A helical minibinder for a Brachyspira tetratricopeptide repeat protein

The starting design is an 89-residue minibinder whose two long helices lie against the helices of a tetratricopeptide repeat-containing protein from Brachyspira. Every structure and outcome described here is computed, not measured.

Target sequence: MATMTNFLFGQHLKESKNKLENLQKELNKCVDEFNNFLNNIDAENYSDFDDFNDRAKAFNEELNKIMSDKKHFIVSFTNIVDNNKEVDIDRLNNLTDYHDYNSKGIYKSANGEYAEAIKYYDEAIKLNPNMADAYYNKAIAKTKLGLLKEAIEEYDKAIELRADYTYAYYNRGLLKSDLGLLEEAIKDFDKALSIDPNLFDAYNNKGLLEDELGFSKEAIKDFNKAIKLNPNYALAYNNRGIAKDNLGLYEEAIKDYNKAIKLNPNYAFAYNNRGNAKDNLGLYEEAIEDFDKAIKLNPDYVDAYNNRGFTKENLGLYEEALKDYKKALELDPSNECARENVKRTKEEHGLK

Starting design: MISRQERVRAKLFNINAEINELAFYLDRLNEKLDKVLKAIEGGGDEEDLVDEIFELFEAMNKVQRIGDEFFAEIEEARRERAIEKENRK

Backbone model:
């Protein structure tokens, strides 16, 4: 009886192992393909992502089928151990059940059913009040529901339960940034980086907040670290360029914008920012070419119209500048800068 | 200051980190399965088998969690892309 039960359990484990080894091979292919995708990313690569999504879905469905065997393992293990040694079967079942509730919550959240996700996370917490992951996931769902202060409280609990929870610090930092708590957000990014120094997004986001606080030199140091960790990070090059612009280092900023554009030729913000730096250097015709490209990529880009208009004024092209300012105001009627530019240009140059 | 475009691109890079983490822990799970199989086939001490089974279940739960988080990130990216395509029509 015990020898037959051990054999059947062993066969079941061998079948699960074979399935997991096949999943490992498929996962390694996905890693290679995703790395290649990331190395060639631009705005159009998002459509190529759909085939990867379908494969990721099929992978996760197979993984969850294999993981559903946990209850079978508990039953088989109970049969082996009942003859030989007392085992805390309730502990094995409880361990399985609160993970399953958490998984159901994740599935609901992935489908945008955030309130339902929270109900499942609460069931997981009821079975294990110390499951940091459930509080973390609940914070994410509450953020999506716009319950931002409640979400911070859930991140606080996840961190209290697991002090080295990198993504809880990182996401709490993002949320604090959205609430205007910039210094607190920087502290959270710093904690995430102390745990995982390879989290290049945290360096980039820290740098953005430092630059917003007027610490452009410190921002550049953090953008340098983000770029060192990911040399293909077009956003970090663009953001370093902005920090250099804020220091009046326009030529150096243009080099960073050039790199961002090389990495992502459809990056309208980088063209607009390069145009502004060129305008500050008196390179007005080149600036207009950059603003033209930004507008071609994004015809609703209010700032690019305003900036092109300003550069056209510097060239004495007042009627063309007014047209650009009017377009910016049409796109965003609440834009006081565009409104004043329209009014000023009409009055100063006798235009209609 | 942190645009939607920047958040989407950062999300794709974070997905790469998650897929690598999943690969690492899937390999650890396969090692734990091998240890349990050897303990069963070798007729080892039952206390060692119990400990290995608990460690196996903890490894399975970790892989399941990371896999579910990876899937959720992928589905969120898919949903955001579908919304963008619809808004461009």

The binder's first helix lays a hydrophobic stripe, from L12 to I40, along the target's N-terminal region. The second sets F54, F57 and M60 into the surface around target F73 and L92, continues through a polar stretch at N61, Q64 and D68, and brings F70, F71 and I74 to the area around target A56. Each variant is made from the template, meaning the best design so far, and compared with it.

The first variant, R9I in helix 1, leaves predicted binding essentially unchanged. The arginine rests against target L235, whereas isoleucine only grazes target I41 and N264. The arginine's contact seems to be worth little, and the starting design remains the template.

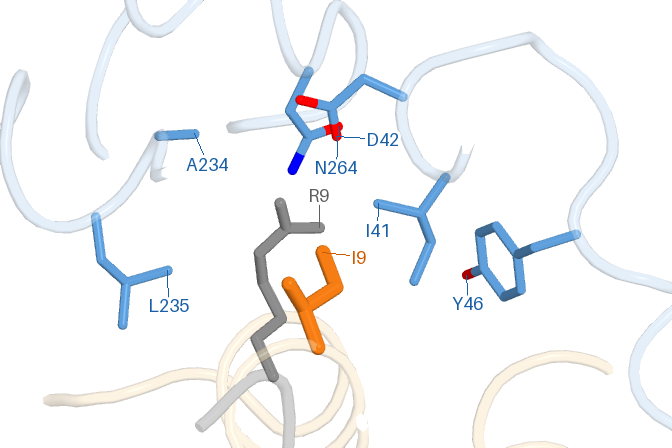
R9I near target I41, L235 and N264, with the old side chain in gray, the new one in orange and target residues in blue. Dashes in these pictures mark polar contacts in a single prediction; the text follows the consensus of the predictions, so the two can differ.

F13I, one turn along, ranks about the same as the template. Phenylalanine touches target L38 and F200, and the smaller isoleucine retains only F200. The ring appears dispensable, but nothing is gained overall and F13 stays.

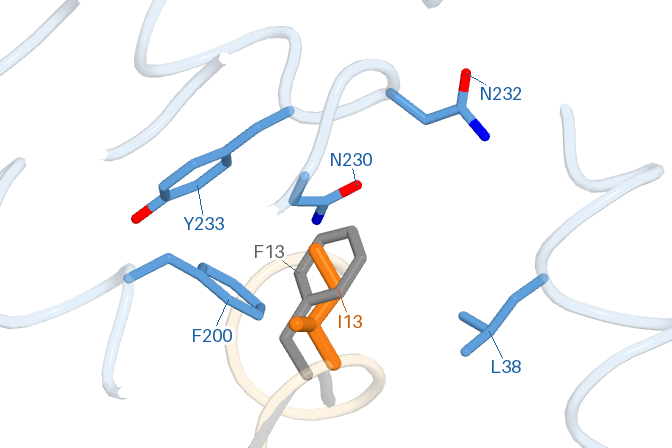
F13I beside target L38, F200 and Y233.

With E6L, near the start of helix 1, predicted affinity hardly moves. Glutamate lies against target L235, while leucine merely brushes it and nearby N232 and A234. The hydrophobic side chain apparently finds little to bury itself against, and it is not kept.

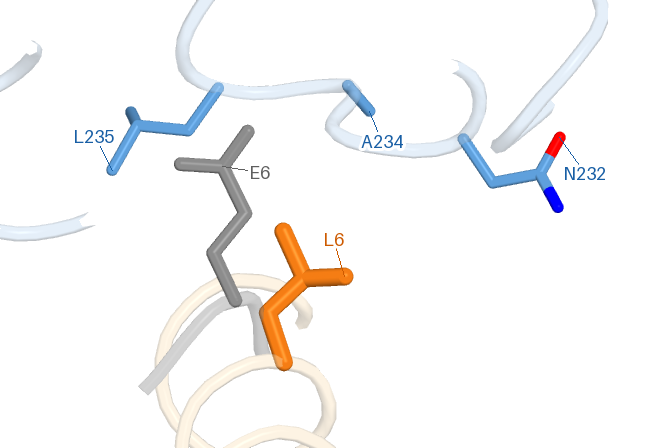
E6L near target N232, A234 and L235, with the old binder superposed on the new pose.

A23L, in the middle of helix 1, ranks better. Alanine reaches only target L27; leucine keeps that contact and extends to target Q24 and N28. It probably fills spare room between the helices while preserving a strong helical preference. Elsewhere, binder I53 gains contact with target L92, and binder N61 and Q64 gain hydrogen bonds to target H99 and N64, respectively. This variant becomes the template.

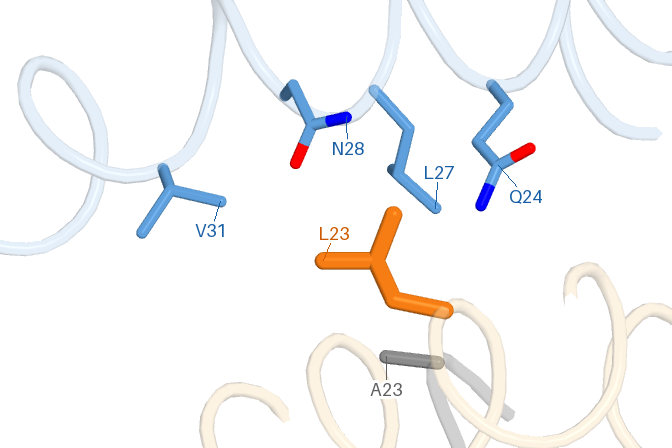
A23L among target Q24, L27, N28 and V31.

The combination of L33E, N61Y and F71D is strongly disfavored by the calculation. In the template, L33 sits against target L13 and K17, N61 hydrogen-bonds to target K70 and H99, and F71 lies among target K57, N60, Y107 and A110. The variant cannot be placed reliably, so there are no new contacts to read. Putting carboxylates at two hydrophobic contact positions is a plausible cause, although the tyrosine may also contribute. None of the three is retained.

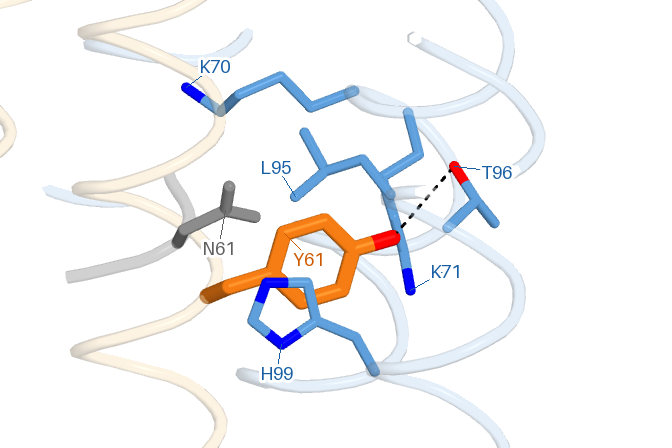
N61Y with target K70, L95 and H99.

A10Q, in helix 1, ranks far worse and is dropped. Alanine has no persistent target contact, and glutamine only skims target D201 and Y233. On the other helix, binder N61 trades its hydrogen bond to target H99 for one to the backbone of target L95, and binder Q64 loses its bonds to target N64 and S103. The local contacts do not explain so large a penalty.

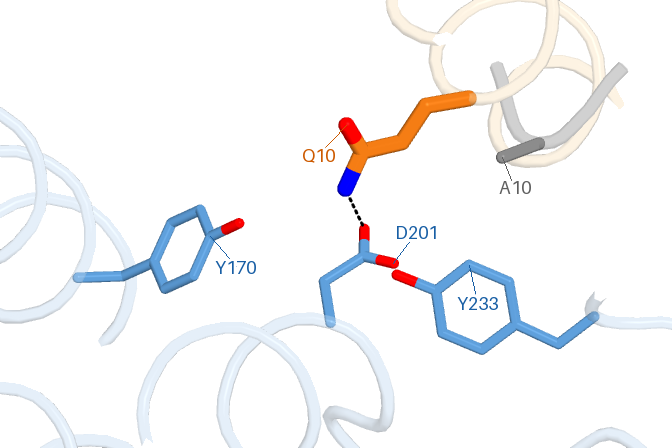
A10Q near target Y170, D201 and Y233.

Q64E, in helix 2, sharply decreases predicted affinity. The glutamine hydrogen-bonds to target N64, K70, D100 and S103. Glutamate stays against target M67, but replaces that network with a salt bridge to target K70 and a hydrogen bond to target H99. An amide can both donate and accept hydrogen bonds, whereas a carboxylate only accepts and would be repelled by target D100. That likely outweighs the new salt bridge, and Q64 stays.

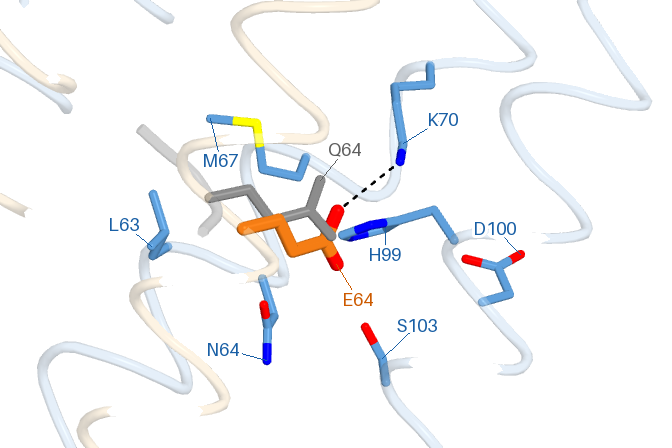
Q64E surrounded by target N64, M67, K70, H99, D100 and S103.

A variant carrying E41G, E58D and R78P ranks far worse. Glycine gives up the salt bridge to target K14, and the shorter aspartate loses touch with target L95. R78 had contacted target F49 and N53 and paired with target D50 and D54, while proline scarcely reaches target D201. The binder also shifts, rearranging the contacts of helix 1. Lost charge pairs and the poor helical preferences of glycine and proline could all contribute, and the set is discarded.

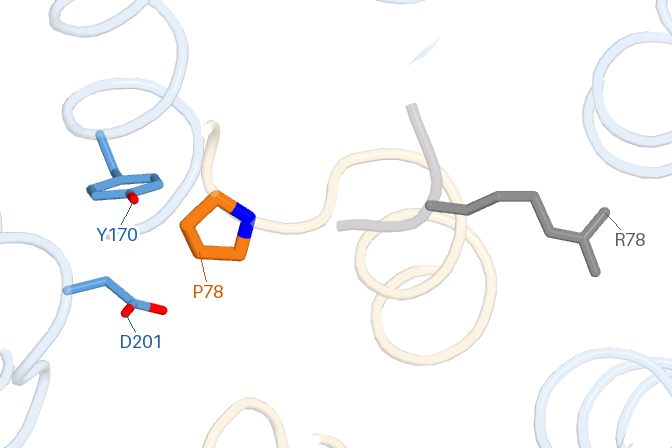
R78P near target Y170 and D201, with the old binder superposed on the new pose.

With L37Q, E58A and R65Q together, predicted binding is reduced. L37 nestles against target G10, L13 and K14, but glutamine finds no lasting partner, and the neighboring salt bridge from binder E41 to target K14 disappears. A58 hardly reaches target L95, and Q65 holds target D133 by a hydrogen bond in place of a salt bridge. Losing the leucine is a reasonable suspect, though its effect is not isolated. The template stands.

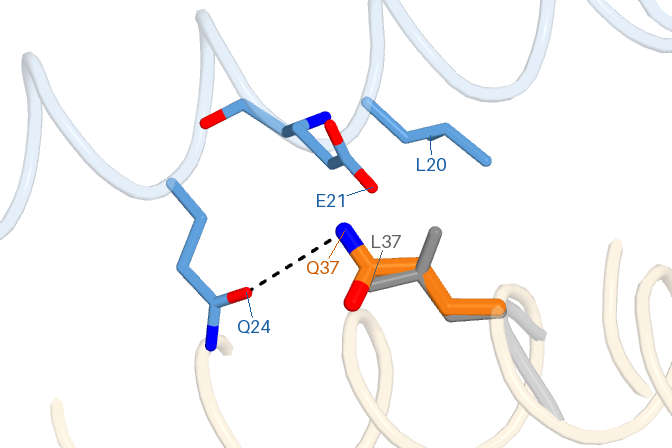
L37Q with target L20, E21 and Q24, the old binder overlaid on the new pose.

L12Q, in helix 1, is disfavored by the calculation. The template's leucine occupies a hydrophobic cluster of target F34, F37, L38, I41 and F49. With glutamine, the binder adopts a different pose in which this residue just grazes target L235. Burying an amide in that cluster is presumably costly, and L12 is kept.

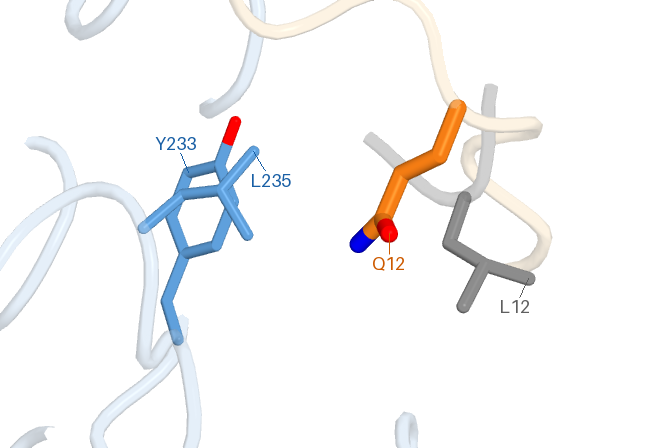
L12Q near target Y233 and L235, with the old binder superposed on the new pose.

Combining R9L, V50K and R81F greatly reduces predicted binding. L9 settles against target I41, and F81 retains the arginine's contacts with target Y46 and F49. At position 50, valine's contact with target F77 gives way to a lysine that touches target V81 and pairs with target E86. Nearby, binder I53 loses target L92. A charge may disturb this hydrophobic patch, but the three effects cannot be separated, and none of the substitutions is carried forward.

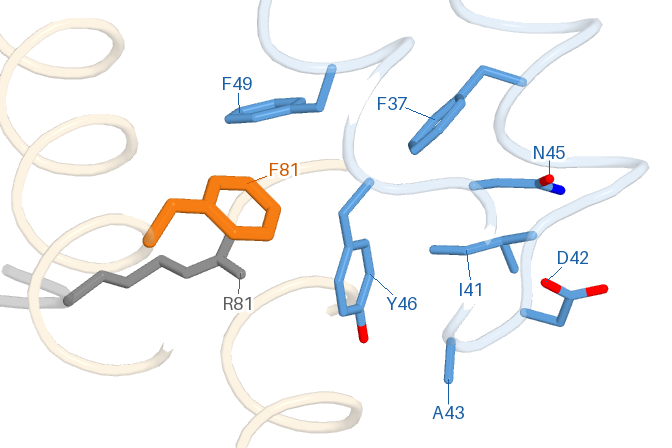
R81F beside target I41, Y46 and F49.

R65Y, in helix 2, increases predicted affinity. Tyrosine forfeits the salt bridge to target D133 but still lies against that residue and also reaches target I106. The ring's broader nonpolar contact seems to be worth more than the charge pair. Binder L49 also picks up target F77, and binder R81 pairs with target D50, although binder Q64 loses its bond to target S103. Y65 joins L23 in the template.

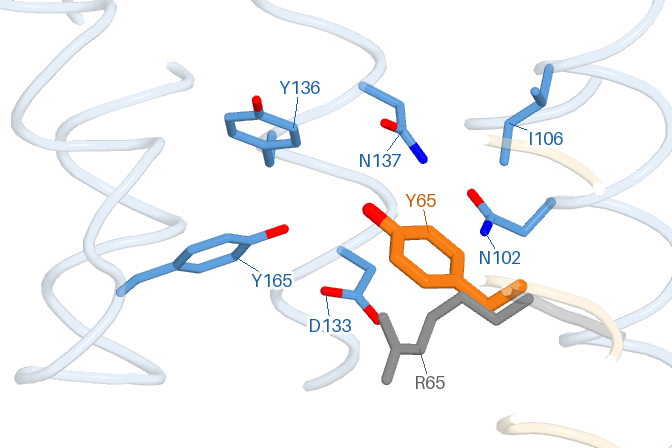
R65Y among target I106, D133 and Y136.

R9M, F71Y and I74F together are favored by the calculation. Methionine rests on target I41, which arginine only brushed. Y71 keeps the phenylalanine's partners and adds target A56. F74 retains target F52, N53 and A56, reaches target F34, and makes a backbone hydrogen bond to target N53, while binder F70 loses target F52. Fuller packing of this aromatic-rich region may explain the gain, though no single substitution can take the credit. All three are kept.

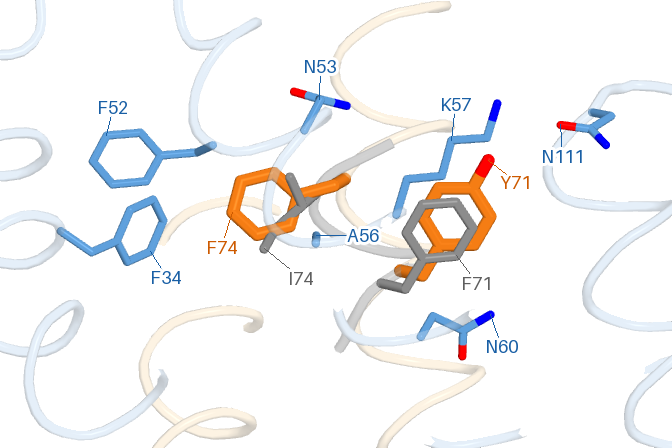
F71Y and I74F with target F34, F52, N53, A56, K57 and N60.

The best design overall therefore carries R9M, A23L, R65Y, F71Y and I74F. It ranks far better than the start, and its interface is predicted with confidence.

Final design: MISRQERVMAKLFNINAEINELLFYLDRLNEKLDKVLKAIEGGGDEEDLVDEIFELFEAMNKVQYIGDEFYAEFEEARRERAIEKENRK

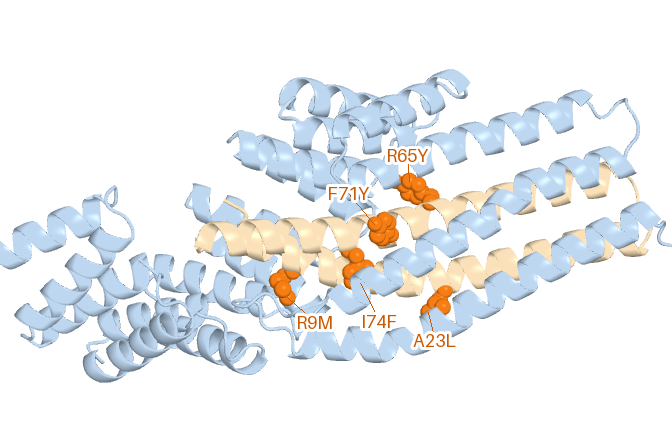
The whole final complex, with the target in pale blue, the binder in pale orange and side chains that differ from the start as orange spheres.

For this target, the predictions favor two intact helices with long hydrophobic faces. On binder helix 1, that means leucine at 12 for the cluster around target F49, leucine over alanine at 23, and probably nonpolar side chains at 33 and 37. On helix 2, they favor a neutral amide at 64 for the polar site around target K70 and D100, and tyrosine at 65 against target I106. Aromatics at 71 and 74 with methionine at 9 are supported as a group, whereas single aliphatic substitutions at 6, 9 and 13 make little difference.

The predictions argue against glutamine at binder positions 10 and 12 and a carboxylate at 64. Less certainly, because these changes came in combinations, they also disfavor charges at 33, 50 and 71, and glycine or proline in place of the salt-bridging E41 and R78.